Designing a minibinder against a Micrococcaceae Hpt domain

The target is an Hpt domain-containing protein from Micrococcaceae. Its site is a helical surface with both hydrophobic and charged side chains, and the binder is a 63-residue design that lays two helices against it. All structures and outcomes here come from computation, with nothing measured by experiment.

Target sequence: MPLVDASILQDLEQELNGSELAVRFAQDYAALWELRYTRLAAAVQSQDRAAALDAIISLKITSKMIGGLRLARLAETLETVIRQGDFGRGQELMERVADHGDRTVEELQVSYIHPEERLGKEPDAPPGC

Starting binder: SELEKEIKFFKIMLQASEDIIEQFRDKARSSGGSEESSEKFKQLEKLWNRMVKSVREELKREQ

Folding the sequences together gives this model.
């Protein structure tokens, strides 16, 4: 089951009348993933509810825009837990957030950004946490 | 309050728009009135508007 819903990206390309800006948006999303994860993880670890919610909501919105619906759903679960003040549960979820994000970025790169490379070789793995 | 809702909107937009802010800055620096530059700016505005719509929809769900 894919982590990236390609129909979402196709809809974005149609709305923009072209693929160039949509591909650039996806590239920027992939490049920003480490920053967004780090920002979210720090807010959860420091139990900063307002900063965590801002980071969670921003992550959810951008993930939905590139078709990362499974990561967006996980972000919704994390949002609920943080609103309840349960930072212990929130910290436990962060490993799954990292895994889903890393896999979403990898799938975005292989399936959308660089589809020709998928046919001939496997891309390098993204850096781990 | 309405002011608190607008502040939340701007906070979310600042983080969510990081994906496209550099593209706006590139357009501003290279704006010379060319047809190609104008068309790319129009496309970037459409992307921005889609993001604004997504943020507003998400914040409605929180109420």
């Amino acid at each position: 089951m894919p982590l990236v819903d390609a129909s979402i990206l196709q809809d974005l390309e149609q709305e923009l009348n072209g693929s160039e800006l949509a591909v650039r948006f996806a590239q920027d999303y992939a490049a920003l993933w480490e920053l967004r994860y780090t920002r979210l993880a720090a807010a959860v670890q420091s139990q900063d509810r307002a900063a965590a919610l801002d980071a969670i909501i921003s992550l959810k919105i951008t993930s939905k825009m590139i078709g990362g619906l499974r990561l967006a759903r996980l972000a919704e679960t994390l949002e609920t837990v943080i609103r309840q003040g349960d930072f212990g549960r929130g910290q436990e979820l962060m490993e799954r957030v990292a895994d889903h994000g890393d896999r979403t970025v990898e799938e975005l790169q292989v399936s959308y950004i660089h589809p020709e490379e998928r046919l001939g070789k496997e891309p390098d793995a993204p850096p781990g946490c | 309050s309405e002011l608190e809702k607008e502040i939340k909107f701007f906070k979310i937009m600042l983080q969510a728009s990081e994906d496209i802010i550099e593209q706006f800055r590139d357009k501003a620096r290279s704006s010379g009135g060319s047809e190609e530059s104008s068309e790319k700016f129009k496309q970037l505005e459409k992307l921005w508007n889609r993001m604004v719509k997504s943020v507003r929809e998400e914040l409605k769900r929180e109420q």

Each mutant carries replacements in the binder and is compared with the working design, the best so far, which is initially the starting binder.

K8S/I12F/Q23W changes three residues on helix 1. K8 lies near the like-charged target R83, I12 rests against target D54 and I57 with a backbone hydrogen bond to S58, and Q23 touches target R24 and hydrogen-bonds to D28. The mutant is predicted to fall far below the working design. It has no reliable docked position. Two new aromatic rings may be too bulky here, but their effects cannot be separated from that of K8S.

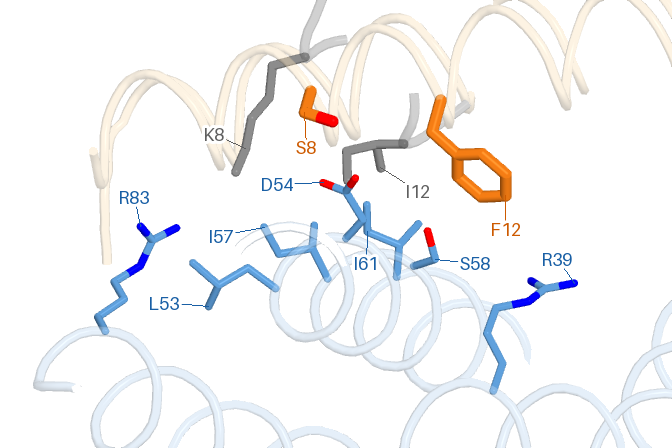
I12F and K8S on the earlier pose near target D54, I57, S58 and R83, with old side chains gray, new ones orange and target residues blue. Each close-up shows one of several predicted models, with close polar atoms joined by dashes; the text counts only contacts that most of the models share.

In A16H/E18D, the original A16 sits against target S58 and makes a backbone hydrogen bond to R36, while E18 forms salt bridges with target R36 and R39. According to the prediction, this mutant binds much worse than the working design. The model cannot place it with confidence. Histidine may overfill the alanine's space, and the shorter aspartate may not reach the arginines.

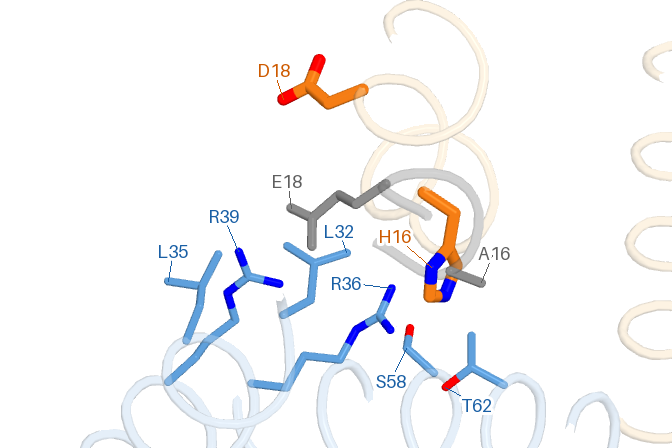
A16H and E18D on the earlier pose, with target R36, R39 and S58.

Q15D/Q23P replaces two glutamines. Q15 hydrogen-bonds to target R36 and R39 and touches D54, and Q23 meets target R24 and D28. As modelled, the binder performs about like the working design, which is retained. D15 keeps only the backbone bond to target R36, and P23 lies against target L21 and R24. Binder D19 gains contact with target T62, while binder I12 loses its bond to S58. New packing may offset the lost hydrogen bonds.

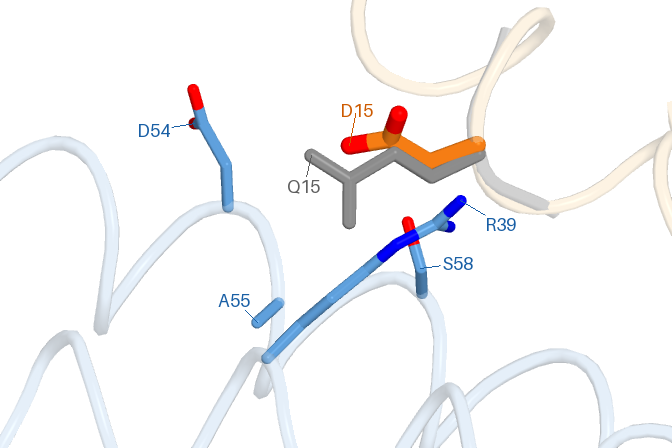
Q15D beside target R39, D54, A55 and S58.

K11R/A16Y/E18Q alters K11, which only grazes target D54, along with A16 against target S58 and E18 at the target's arginine pair. The computed outcome is strongly negative for binding. No dependable complex emerges. As with A16H/E18D, a ring at 16 accompanies a change to the glutamate, so crowding and weakened salt bridges are both plausible causes.

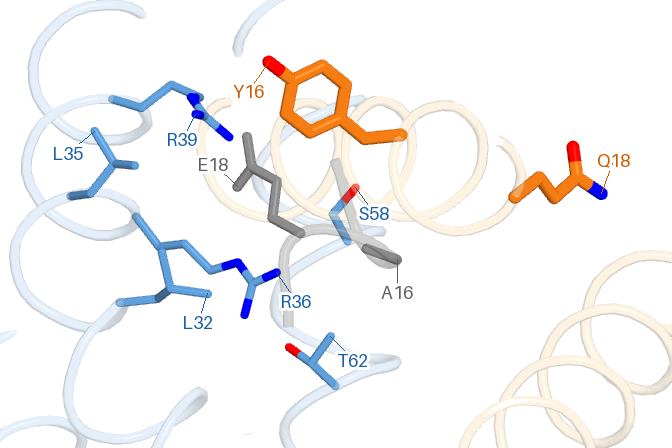
A16Y and E18Q on the earlier pose, among target L32, R36, R39 and S58.

K46N/S54F moves to helix 2, where K46 brushes target E15, L16 and N17, and S54 lightly touches target I61 and M65. Binding drops sharply in the model. The mutant's placement is uncertain, and such faint contacts do little to explain the loss. There may simply be no room for phenylalanine at 54.

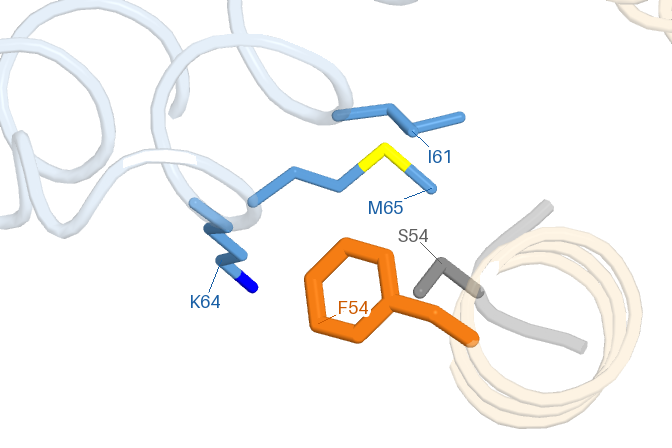
S54F with target I61, K64 and M65.

In D19L/K27V, the original D19 lies against target F25 and L32 and forms a salt bridge with R36, while K27 has no consistent target contact. With these replacements the binder is predicted to be stronger, and it becomes the working design. L19 nestles among target F25, Y29, L32 and T62, and V27 stays clear of the target. Nearby contacts shift, with binder A16 moving its backbone bond from target R36 to S58 and binder I20 leaving F25. Leucine probably suits this largely hydrophobic patch better than a carboxylate does, even without the salt bridge, although D19L is not tested alone.

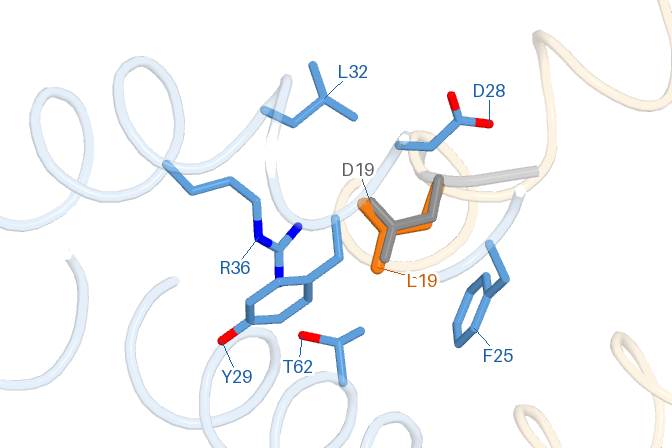
D19L among target F25, Y29, L32, R36 and T62.

E18K/D26S/R50H changes three salt-bridging residues. E18 pairs with target R39, D26 with target R24, and R50 with target E15, while also touching L12 and M65. The prediction puts this mutant far behind the working design. It yields no trustworthy pose. Three favorable charge pairs are likely lost at once, and lysine at 18 would bring a positive charge toward an arginine.

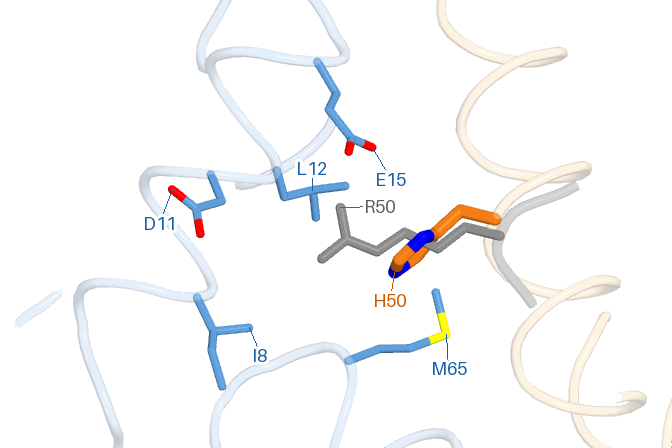
R50H near target D11, L12, E15 and M65.

In Q15N/A16P/R61K, the original Q15 hydrogen-bonds to target R36 and R39, A16 has its backbone bond to target S58, and R61 sits near the like-charged target K60 and K64. This mutant is expected to bind worse than the working design. N15 makes only glancing contacts, P16 touches target S58 without the bond, and K61 remains near target K60. Binder K11 and I12 also lose packing, though a few contacts appear elsewhere. Proline lacks a backbone NH and may disturb this stretch of helix. The shorter residue at 15 is a less certain cause, since Q15D appeared in a neutral mutant.

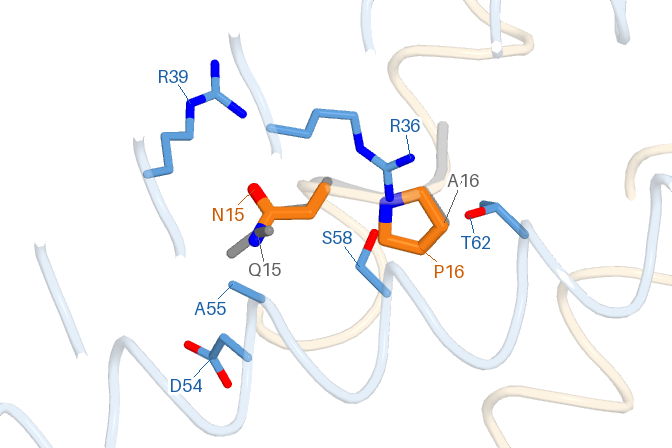
Q15N and A16P beside target R36, R39, D54 and S58.

Q23E/E62L adds one acid and removes another. Q23 touches target L21 and R24 and hydrogen-bonds to the L21 backbone, while E62 forms a salt bridge with target R83 but lies near E79. In the model, the binder outperforms the working design and takes its place. E23 keeps the packing and adds a salt bridge to target R24, despite the nearby D28. L62 settles against target I57, and binder K40 loses a salt bridge to target E20. The gain could come from the new charge pair, from trading an awkwardly placed acid for hydrophobic contact, or from both.

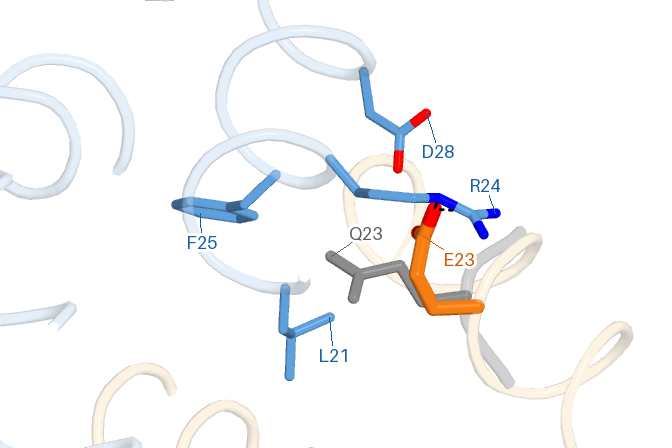
Q23E with target L21, R24, F25 and D28.

L47I/M51Y/S54A alters the inward face of helix 2. L47 contacts target L12, L21 and F25, M51 contacts target F25 and M65, and S54 skims target I61 and M65. The computed effect on binding is heavily unfavorable. No convincing binding mode is found. A rigid, polar-tipped tyrosine may fit poorly where flexible methionine lay, though this mutant cannot single out one replacement.

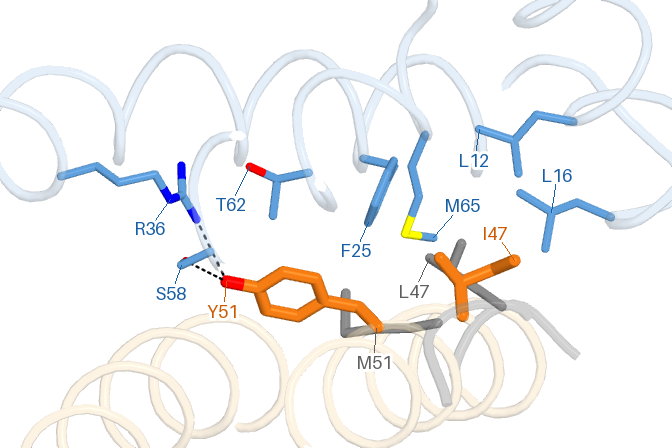
L47I and M51Y near target L12, L16, F25 and M65.

In I7R/K8H, the original I7 makes no lasting target contact, and K8 now forms a salt bridge with target D54. Modelled binding falls steeply. The docking is unreliable. Histidine is shorter than lysine and mostly uncharged, so it probably cannot keep the bridge, and the contacts do not reveal what R7 does.

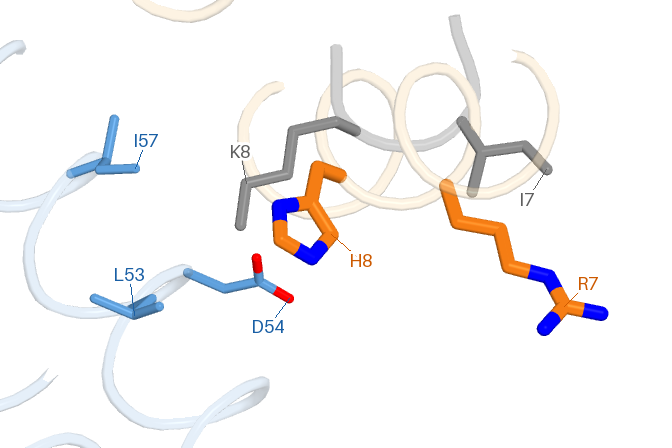
K8H and I7R near target L53, D54 and I57.

E23P/K40L replaces E23, which touches target L21 and pairs with R24, and K40, which is just within reach of target E20. The resulting binder is predicted to be weaker than the working design. P23 retains the packing without the salt bridge, L40 has no regular target contact, and binder L47 loses target L12. Proline appeared in a neutral mutant when it replaced glutamine at 23, so the cost here may be the loss of the charge.

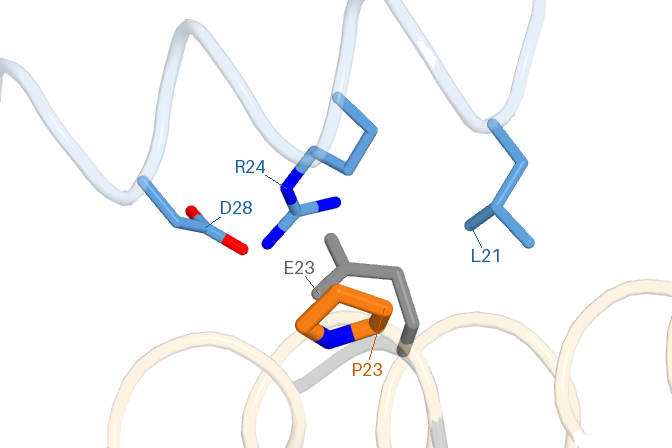
E23P beside target L21, R24 and D28.

K8H/M51Y/S54A recombines earlier replacements, affecting K8 at target D54, M51 at target F25 and M65, and S54 at the edge of target I61 and M65. By prediction, it ranks far beneath the working design. Its position on the target is unresolved. The loss seen with M51Y/S54A recurs without L47I, casting suspicion on that pair, but K8H also comes from a mutant that fared badly.

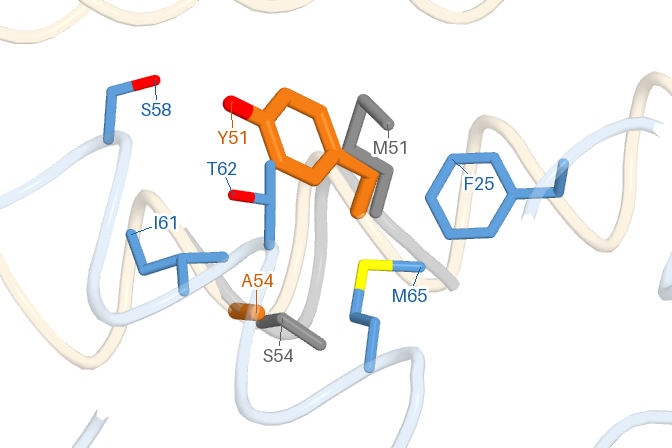
M51Y and S54A with target F25, I61, T62 and M65.

In K11D/E23N, the original K11 rests on target D54 and E23 pairs with target R24. The model has this mutant binding less well than the working design. D11 puts a negative charge beside target D54, and N23 hydrogen-bonds to target R24 and D28 but forms no salt bridge. Binder L62 also leaves target I57. Repulsion at 11 and the missing charge at 23 could both contribute, and the latter agrees with E23P/K40L.

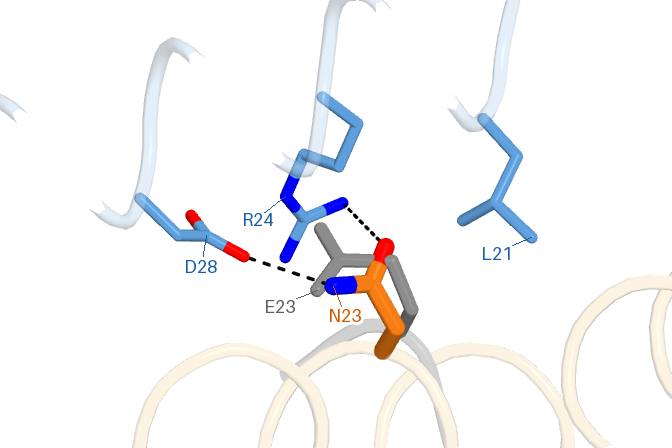
E23N beside target L21, R24 and D28.

I20L/E22P/L47I changes I20 and E22, neither in stable contact with the target, and L47, which lies against target L12, L21 and F25. In the prediction, this binder surpasses the working design and succeeds it. L20 reaches target F25, P22 touches target D28, and I47 adds target L16 to the leucine's partners. Binder Q43 also gains packing with target L16, while binder L62 loses target I57. Fuller coverage of the hydrophobic patch is a likely reason, though no replacement is isolated. Isoleucine is evidently acceptable at 47, which points further toward M51Y/S54A in the earlier loss.

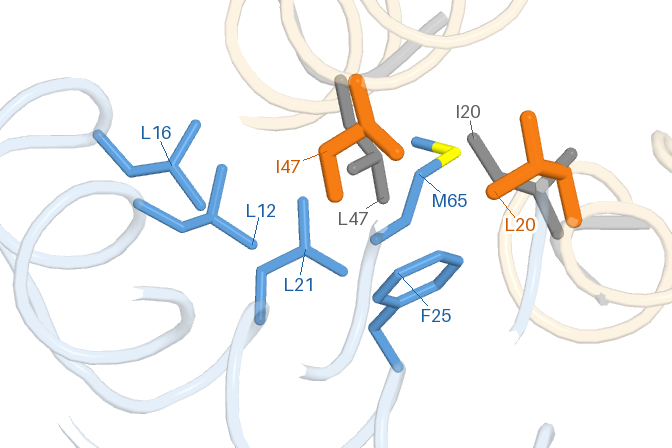
L47I and I20L among target L12, L16, L21 and F25.

K40L/V52A replaces two helix 2 residues, neither of which holds a contact with the target. The computed outcome is much worse for binding than that of the working design. The mutant has no credible pose, and interface contacts do not explain why. Since E23P/K40L still docked, V52A may weaken the binder's own fold, but the two mutants have different backgrounds.

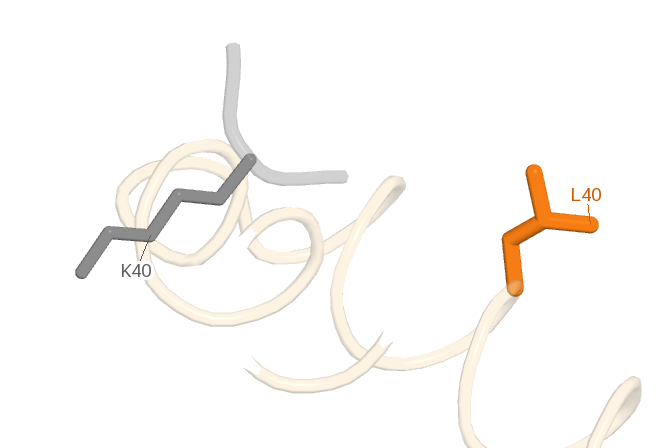
K40L on the earlier pose, with no target residue close enough to be drawn.

The best design overall carries D19L/I20L/E22P/Q23E/K27V/L47I/E62L. It has a confidently modelled interface and is predicted to bind far better than the starting binder.

Final binder: SELEKEIKFFKIMLQASELLIPEFRDVARSSGGSEESSEKFKQLEKIWNRMVKSVREELKRLQ

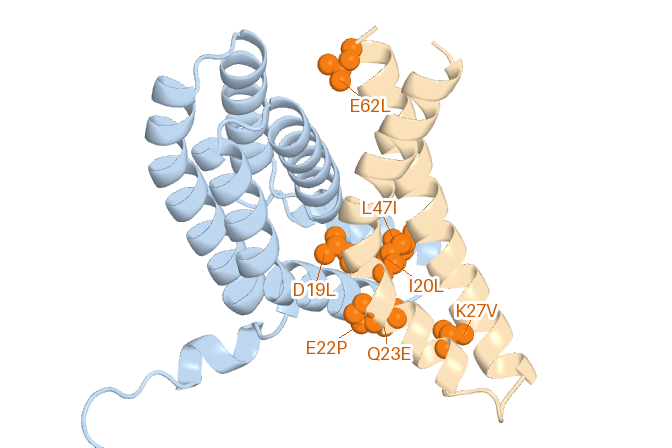
The whole final complex, with the target pale blue, the binder pale orange and side chains that differ from the start as orange spheres.

The predictions favor aliphatic side chains over the target's hydrophobic patch. Binder L19 covers target F25, Y29 and L32, binder L20 adds to F25, and binder I47 spans target L12, L16, L21 and F25. Binder I12, L44, M51 and V55 extend the packing to target I57, L21, M65 and I61, respectively.

Around this core, the predictions favor complementary charges. These are binder E18 against target R39, binder E23 and D26 against target R24, binder K8 against target D54, and binder R50 against target E15. In the final model, binder Q15 also hydrogen-bonds to target R36 and R39, and binder E58 and R61 pair with target K60 and E76.

The predictions argue for keeping binder positions 16 and 54 small and for avoiding aromatic rings there and at 12 and 51. They also disfavor removing the salt bridges listed above or placing an acid at 11, and they suggest care with residues off the interface, such as binder V52. Every mutant combines replacements, so these preferences are inferences from groups of changes.